Designing a helical minibinder against an Acidobacteriota FG-GAP repeat protein

This site posed the problem of covering exposed aromatic and aliphatic side chains while accommodating the charged groups around them. The target, an FG-GAP repeat protein from Acidobacteriota, offered hydrophobic surface on its strands, flanked by loops and a short helical stretch bearing acidic and basic residues. All structures and effects on binding here were a model's predictions, presumably sensible but never measured.

Target sequence: MNIKRMLFLMACLLLGVPTWGGHTLTAQEQKVLQNWLAHHPEYRIATDEDCDCADDIRQMKAGWDGAWKPVPDYHPYTATGDFNGDGVEDFAVVVIERSKQENNFALVVFNGPFKSETASPAFMQSGLDLKYQGLFYGPPRPKPYRLLLGRFESDSGVVLIPHGRGYKLSD

Starting binder, 70 residues: MKDYRKMSFEELFEEFKRLSERVDADFDPDKVDEMAEVLKEMAKHDDPNNAFLLYLKGKKLKALQRRARR

In silico complex, binder last:
């Protein structure tokens, strides 16, 4: 555990400044998600196992000296961050359509702030196959930071680009 | 010869992409070595949000390095 990182996180929380994205939802974000799932029983939360990417998850969490830093809370199907650049934390999850065996992933994005549990998604796309793919809030090309959806077996992927009150996928 | 130590993360990112596209089009072990230098400099930037990007590029680089040893 890095004492400097802990001190930095504490200072940011005291000032109310969003620090950086993560892969764990806040209590309020979790309530928003659970309320949405209650109204959409055809879906369940996707888990790490649904990704079929255990080696990539392990390597992301562990890091590689001189190449990439550890992300101890990494999960491919949850991401938080300021996806639309409005200074307020947003979140994204992947869900699975229970009745389908193929192309059953859906990407769902919620924009903050979350004043009540009844927030509607700012973006949703179903019918996806997201095996071997993961979410991350990170440095884009170009800045500012965006929600990324990357393939673990290539350096190709998509960026969710703010569009209107929602998002569109990059090429 | 470029001095990667003076480049911003964004400049290094674009340089890695440029080298990668050239290697994909016309494989060149010397350019794979240059990609490794670029990635090493990218990794020195102190931003934890780079981890995913660096991971994906590192995987590609390892595959190219294995090909270069053949």
């Amino acid at each position: 555990m890095n004492i400097k990182r802990m001190l930095f996180l504490m200072a940011c929380l005291l000032l109310g400044v969003p620090t950086w994205g993560g892969h764990t939802l806040t209590a309020q974000e979790q309530k928003v998600l659970q309320n949405w799932l209650a109204h959409h029983p055809e879906y369940r939360i996707a888990t790490d196992e649904d990704c079929d990417c255990a080696d990539d998850i392990r390597q992301m969490k562990a890091g590689w000296d001189g190449a990439w830093k550890p992300v101890p809370d990494y999960h491919p199907y949850t991401a938080t961050g300021d996806f639309n650049g409005d200074g307020v934390e947003d979140f994204a999850v992947v869900v699975i359509e229970r009745s389908k065996q193929e192309n059953n992933f859906a990407l769902v994005v919620f924009n903050g702030p979350f004043k009540s549990e009844t927030a509607s998604p700012a973006f949703m796309q179903s019918g996806l196959d997201l095996k071997y793919q993961g979410l991350f809030y990170g440095p884009p090309r170009p800045k500012p930071y965006r929600l990324l959806l990357g393939r673990f077996e290539s350096d190709s992927g998509v960026v969710l680009i703010p569009h209107g009150r929602g998002y569109k996928l990059s090429d | 010869m470029k001095d990667y130590r003076k480049m911003s993360f964004e400049e290094l990112f674009e340089e890695f992409k440029r080298l990668s596209e050239r290697v994909d089009a016309d494989f060149d072990p010397d350019k794979v070595d240059e990609m490794a230098e670029v990635l090493k400099e990218m990794a020195k930037h102190d931003d934890p949000n780079n981890a995913f990007l660096l991971y994906l590029k590192g995987k590609k680089l390892k595959a190219l390095q294995r090909r270069a040893r053949r």

The binder faced the target mainly with its third helix. Each candidate was built from, and compared with, the best design so far, called the working design. Replacements always refer to the binder.

The first candidate combined F52L and L53R. Phe52 had rested against target Met60, Phe136, Leu148, Gly150 and Phe152, while Leu53 grazed target Pro139. Predicted binding was essentially unchanged, and the starting design stayed. Leu52 no longer reached Met60 or Leu148, but Arg53 lay against Pro139, so a loss and a gain may have cancelled.

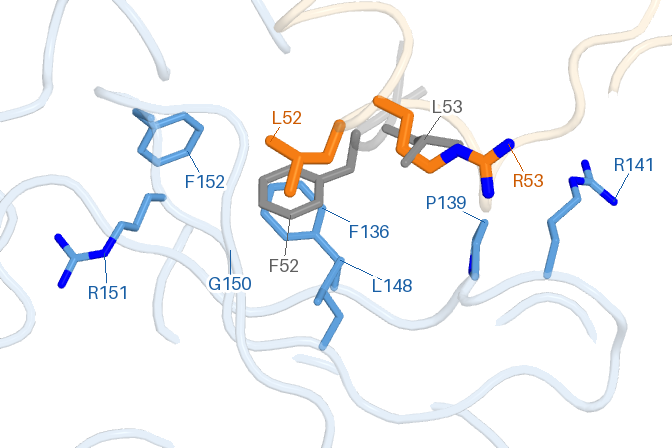
F52L and L53R near target Phe136, Pro139 and Phe152, with old side chains gray, new ones orange and target residues blue. These views use one predicted model apiece and draw its polar contacts as dashes; a bond that most other predictions lack is treated as absent in the text.

Next came N49S with Y55F. Asn49 had touched target Trp20 and Tyr145 and hydrogen-bonded to the Tyr137 backbone; Tyr55 had hydrogen-bonded to target Asp56 and Gln59. This candidate was a poorer predicted binder and was set aside. Ser49 bonded to Tyr145 instead. Phe55 preserved the ring's packing but lacked the hydroxyl, a plausible cost beside polar partners.

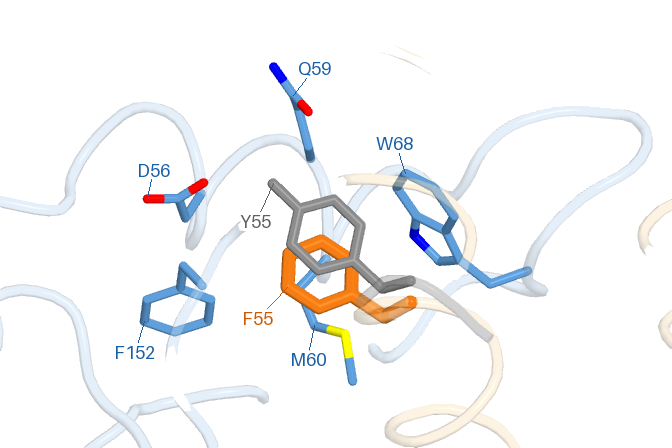
Y55F among target Asp56, Gln59, Met60, Trp68 and Phe152.

F13Y, D46E and L54Y were tried together. Phe13 had leaned on target Arg141, Asp46 had brushed target Lys69, and Leu54 had met target Ala67 and Trp68. The set was predicted to destabilize the complex severely and was dropped. No reliable binding arrangement emerged, leaving the cause unresolved.

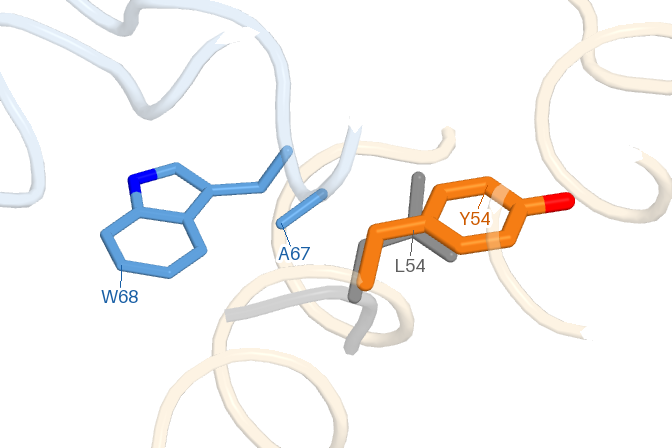
L54Y beside target Ala67 and Trp68.

Another candidate carried A51E, F52W and L53I. Ala51 had only skimmed target Met60, Val71, Phe136 and their neighbours, Phe52 occupied the hydrophobic patch, and Leu53 hardly reached Pro139. It was a better predicted binder and became the working design. Glu51 hydrogen-bonded to target His23 and packed against Met60, Val71 and Phe136. Trp52 retained Phe136, Leu148 and Gly150 and added a hydrogen bond to the target's Arg151 backbone, while Ile53 made no lasting contact. Combining packing with polar bonds at 51 and 52 probably helped, though neither was tested alone.

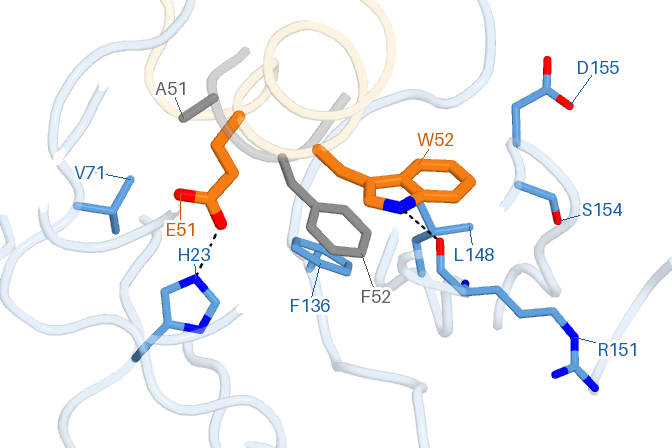
F52W and A51E with target His23, Val71, Phe136, Leu148 and Arg151.

L54I, Y55L and K57M followed. Leu54 had touched target Trp68, Tyr55 had bonded to target Asp56 amid broad packing, and Lys57 had formed a salt bridge with target Asp155. The result was a much poorer predicted binder and was discarded. The binder shifted: Ile54 and Met57 scarcely met the target, Leu55 touched only Trp68 and Phe136, and Glu51 lost His23. Removing both a ring and a charge pair may have loosened the helix's hold.

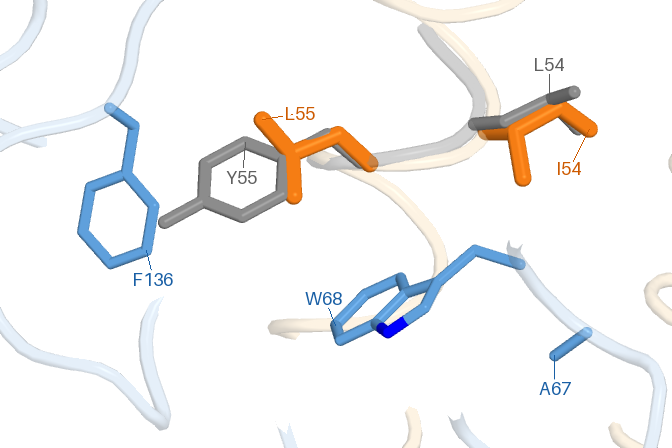
Y55L and L54I near target Ala67, Trp68 and Phe136, with the old binder overlaid on the new pose.

N49I was then paired with K59D. Asn49 now lay against target Tyr137, Gly138 and Tyr145, and Lys59 bridged to target Asp56 and bonded to the Phe152 backbone. The pair was predicted to destabilize the complex greatly and was not kept. The model found no convincing placement. An aspartate facing Asp56 would turn attraction into repulsion, although Ile49 could also have contributed.

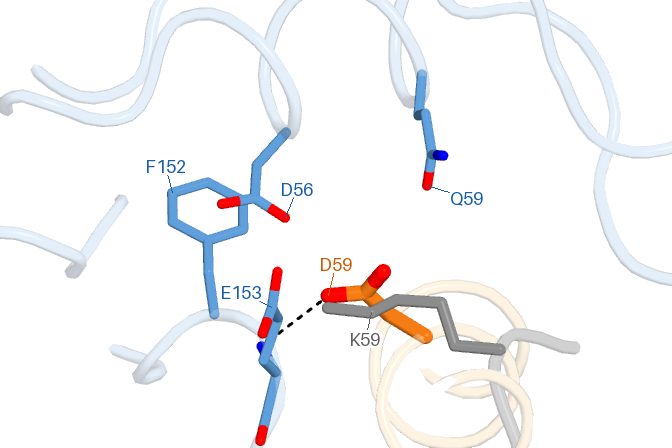
K59D near target Asp56, Gln59, Phe152 and Glu153.

L39W and E51P replaced a leucine touching target Ala67 and the glutamate bonded to target His23. This was a far poorer predicted binder, and the working design stood. Its position on the target was uncertain. Proline could not supply the His23 bond and might have distorted the helix, while tryptophan might have crowded Ala67.

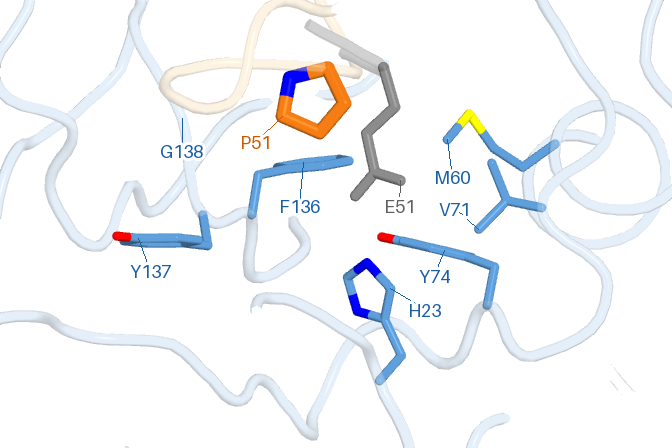
E51P, overlaid on the earlier pose, near target His23, Met60, Val71 and Phe136.

The next candidate combined L54S, K59A and K62R, at residues that had engaged target Trp68, Asp56 and Trp64, respectively. These replacements were predicted to destabilize the complex and were left behind. In a shifted pose, Ser54 still touched Trp68, Ala59 met target Glu153, and Arg62 bonded to target Gln59. New salt bridges elsewhere apparently did not repay the loss of Lys59's bridge and Trp52's bond to Arg151.

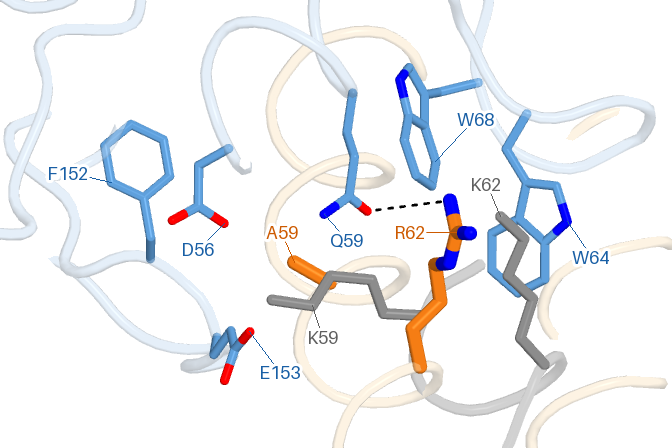
K59A and K62R with target Asp56, Gln59, Trp64 and Glu153.

W52H was tested with K62R. Trp52 had spanned target Phe136, Leu148 and Arg151, and Lys62 had rested on target Trp64. A much poorer predicted binder resulted and was rejected, with no dependable complex to inspect. Since leucine had been tolerated at 52, histidine's polarity seemed a likelier problem than size alone, but Arg62 could not be excluded.

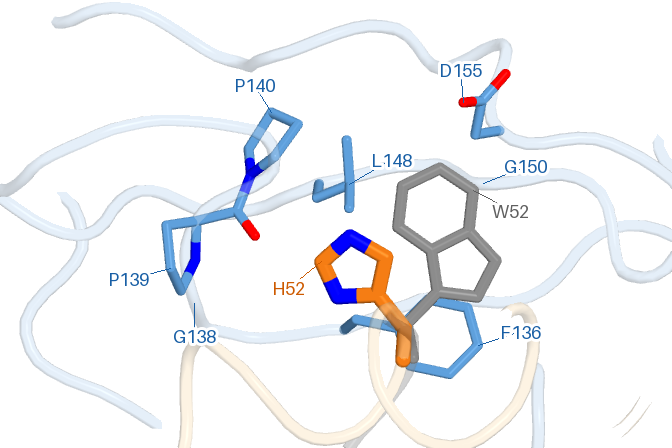
W52H, overlaid on the earlier pose, near target Phe136, Leu148 and Gly150.

N49K and K59G again replaced the asparagine beside target Tyr145 and the lysine paired with target Asp56. They were predicted to destabilize the complex sharply and were not adopted. No trustworthy pose was obtained. Glycine would remove the salt bridge and weaken the helix, and Lys49 might have been repelled by nearby target Arg141.

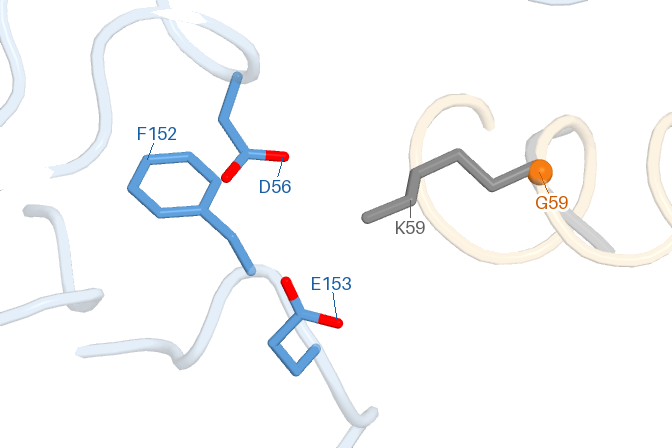
K59G, overlaid on the earlier pose, near target Asp56, Phe152 and Glu153.

A43V and W52Y changed an alanine touching target Ala67 and the tryptophan on the hydrophobic patch. The combination was predicted to stabilize the complex and became the working design. Val43 reached target Lys69 as well as Ala67. Tyr52 kept the central packing and hydrogen-bonded to the backbones of target Arg151 and Ser156, while Tyr55 regained its bond to target Gln59. Either valine's added surface or tyrosine's hydroxyl could have accounted for the gain.

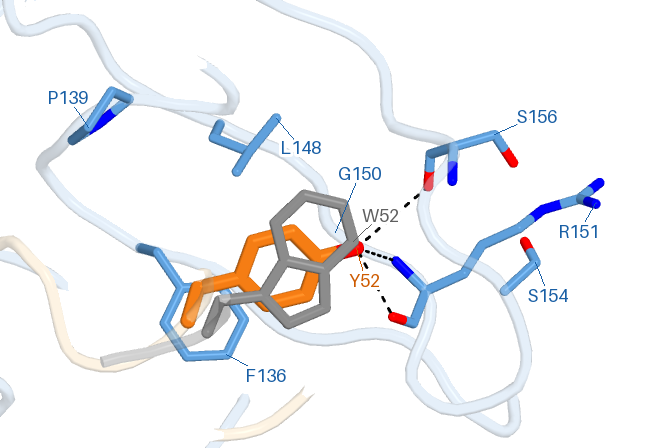
W52Y among target Phe136, Leu148, Gly150, Arg151 and Ser156.

D46F came with L54Y. Asp46 by then formed a salt bridge with target Lys69, and Leu54 touched target Trp68. The candidate was a far poorer predicted binder and was abandoned. Phe46 found no stable partner, Tyr54 still met Trp68, and binder Leu56 lost target Phe152. The missing bridge probably mattered, though Tyr54 had now appeared in two strongly disfavored candidates.

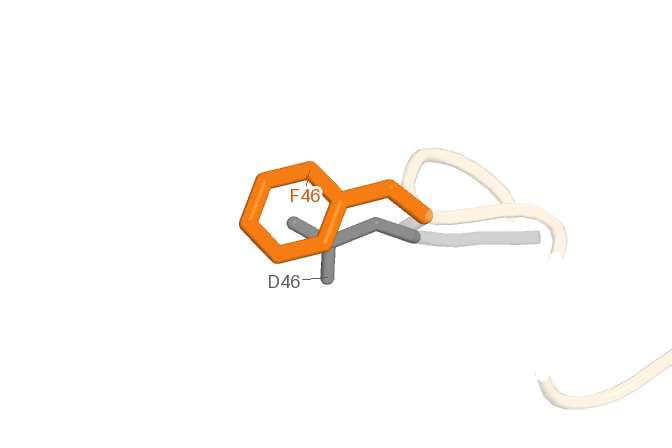
D46F, with the old binder overlaid on the new pose and no target residue close enough to draw.

L39Q and N49G altered the leucine against target Ala67 and the asparagine against target Tyr137 and Tyr145. This better predicted binder took over as the working design. Gln39 preserved the packing and added a hydrogen bond to the Ala67 backbone. Gly49 made only glancing contact, but binder Asp47 gained a salt bridge with target Lys143, and Lys59 and Lys62 reached target Trp68 as Leu54 left it. The new bond, or extra room at 49, may have let the binder settle more favorably.

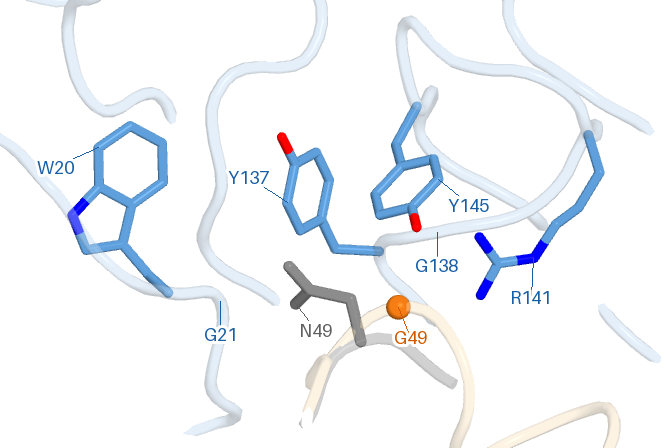
N49G near target Trp20, Tyr137, Gly138, Arg141 and Tyr145.

P48V and N50Q came next. Pro48 had lightly touched target Trp20, Gly21 and Tyr137, and Asn50 had hydrogen-bonded to target Arg141. The pair was predicted to destabilize the complex heavily and was not retained. Val48 had no consistent contact, Gln50 lay against target Pro139 instead, and binder Asp47 lost Lys143 and Tyr145. Proline and asparagine may have shaped the start of the helix so that Asp47 could reach its partners.

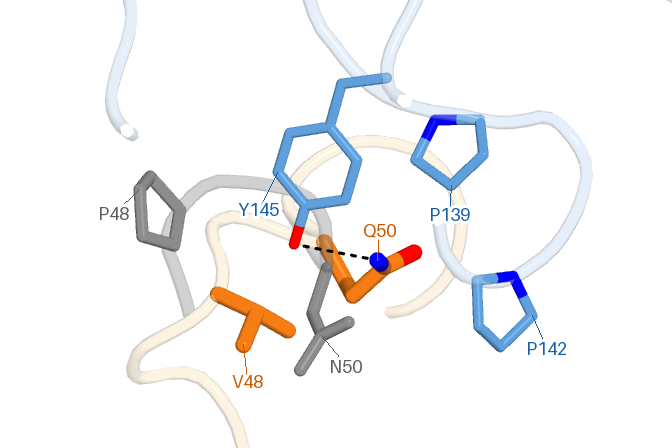
P48V and N50Q near target Pro139, Pro142 and Tyr145, with the old binder overlaid on the new pose.

E10D and L56V shortened a glutamate paired with target Arg141 and a leucine packed against target Phe152. The outcome was a much poorer predicted binder, which was passed over. It lacked a credible pose, so lost reach and valine's weaker preference for helices remained only possible explanations.

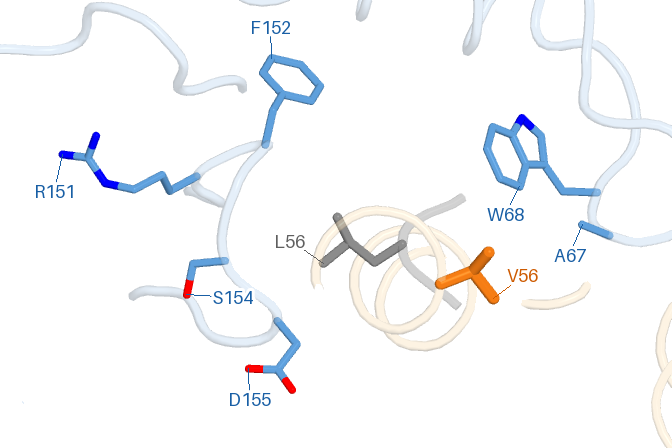
L56V near target Arg151, Phe152, Ser154 and Asp155.

The best design overall was the one completed by L39Q and N49G, which also carried A43V, A51E, F52Y and L53I. It was a far better predicted binder than the start, with a confidently modelled interface.

Final sequence: MKDYRKMSFEELFEEFKRLSERVDADFDPDKVDEMAEVQKEMVKHDDPGNEYILYLKGKKLKALQRRARR

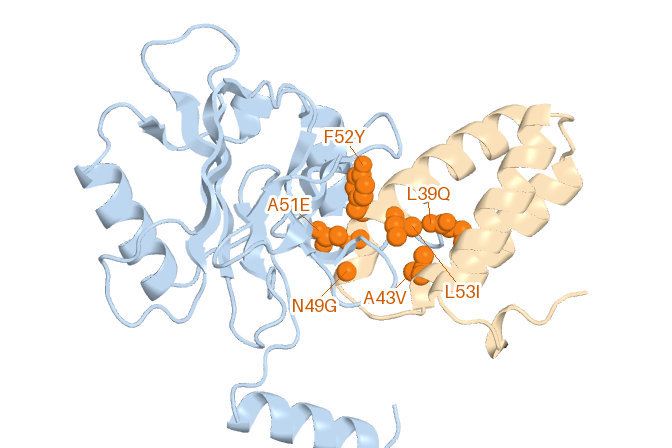
The final complex, with the target pale blue, the binder pale orange and side chains differing from the start as orange spheres.

The predictions favored a hydrophobic centre on the binder's third helix, reinforced by hydrogen bonds. Position 52 suited an aromatic able to cover target Phe136, Leu148 and Gly150 while bonding to nearby backbone, as tyrosine and tryptophan did. Tyr55 offered a ring for target Met60, Trp68 and Phe152 and a hydroxyl for Asp56 and Gln59, with Leu56 also covering Phe152. Glu51 supplied a partner for target His23.

Around that centre, the favored designs matched charges: binder Lys57 and Lys59 faced target Asp155 and Asp56, and binder Glu10, Asp46 and Asp47 faced target Arg141, Lys69 and Lys143. Gln39 and Val43 suited the target's Ala67 loop, and Gly49 sat well between Pro48 and Asn50. The predictions argued against replacing Lys59 or Tyr55, and against large side chains at 49, proline at 51, histidine at 52 and tyrosine at 54. Because every candidate combined replacements, each of these single-position preferences remained an inference.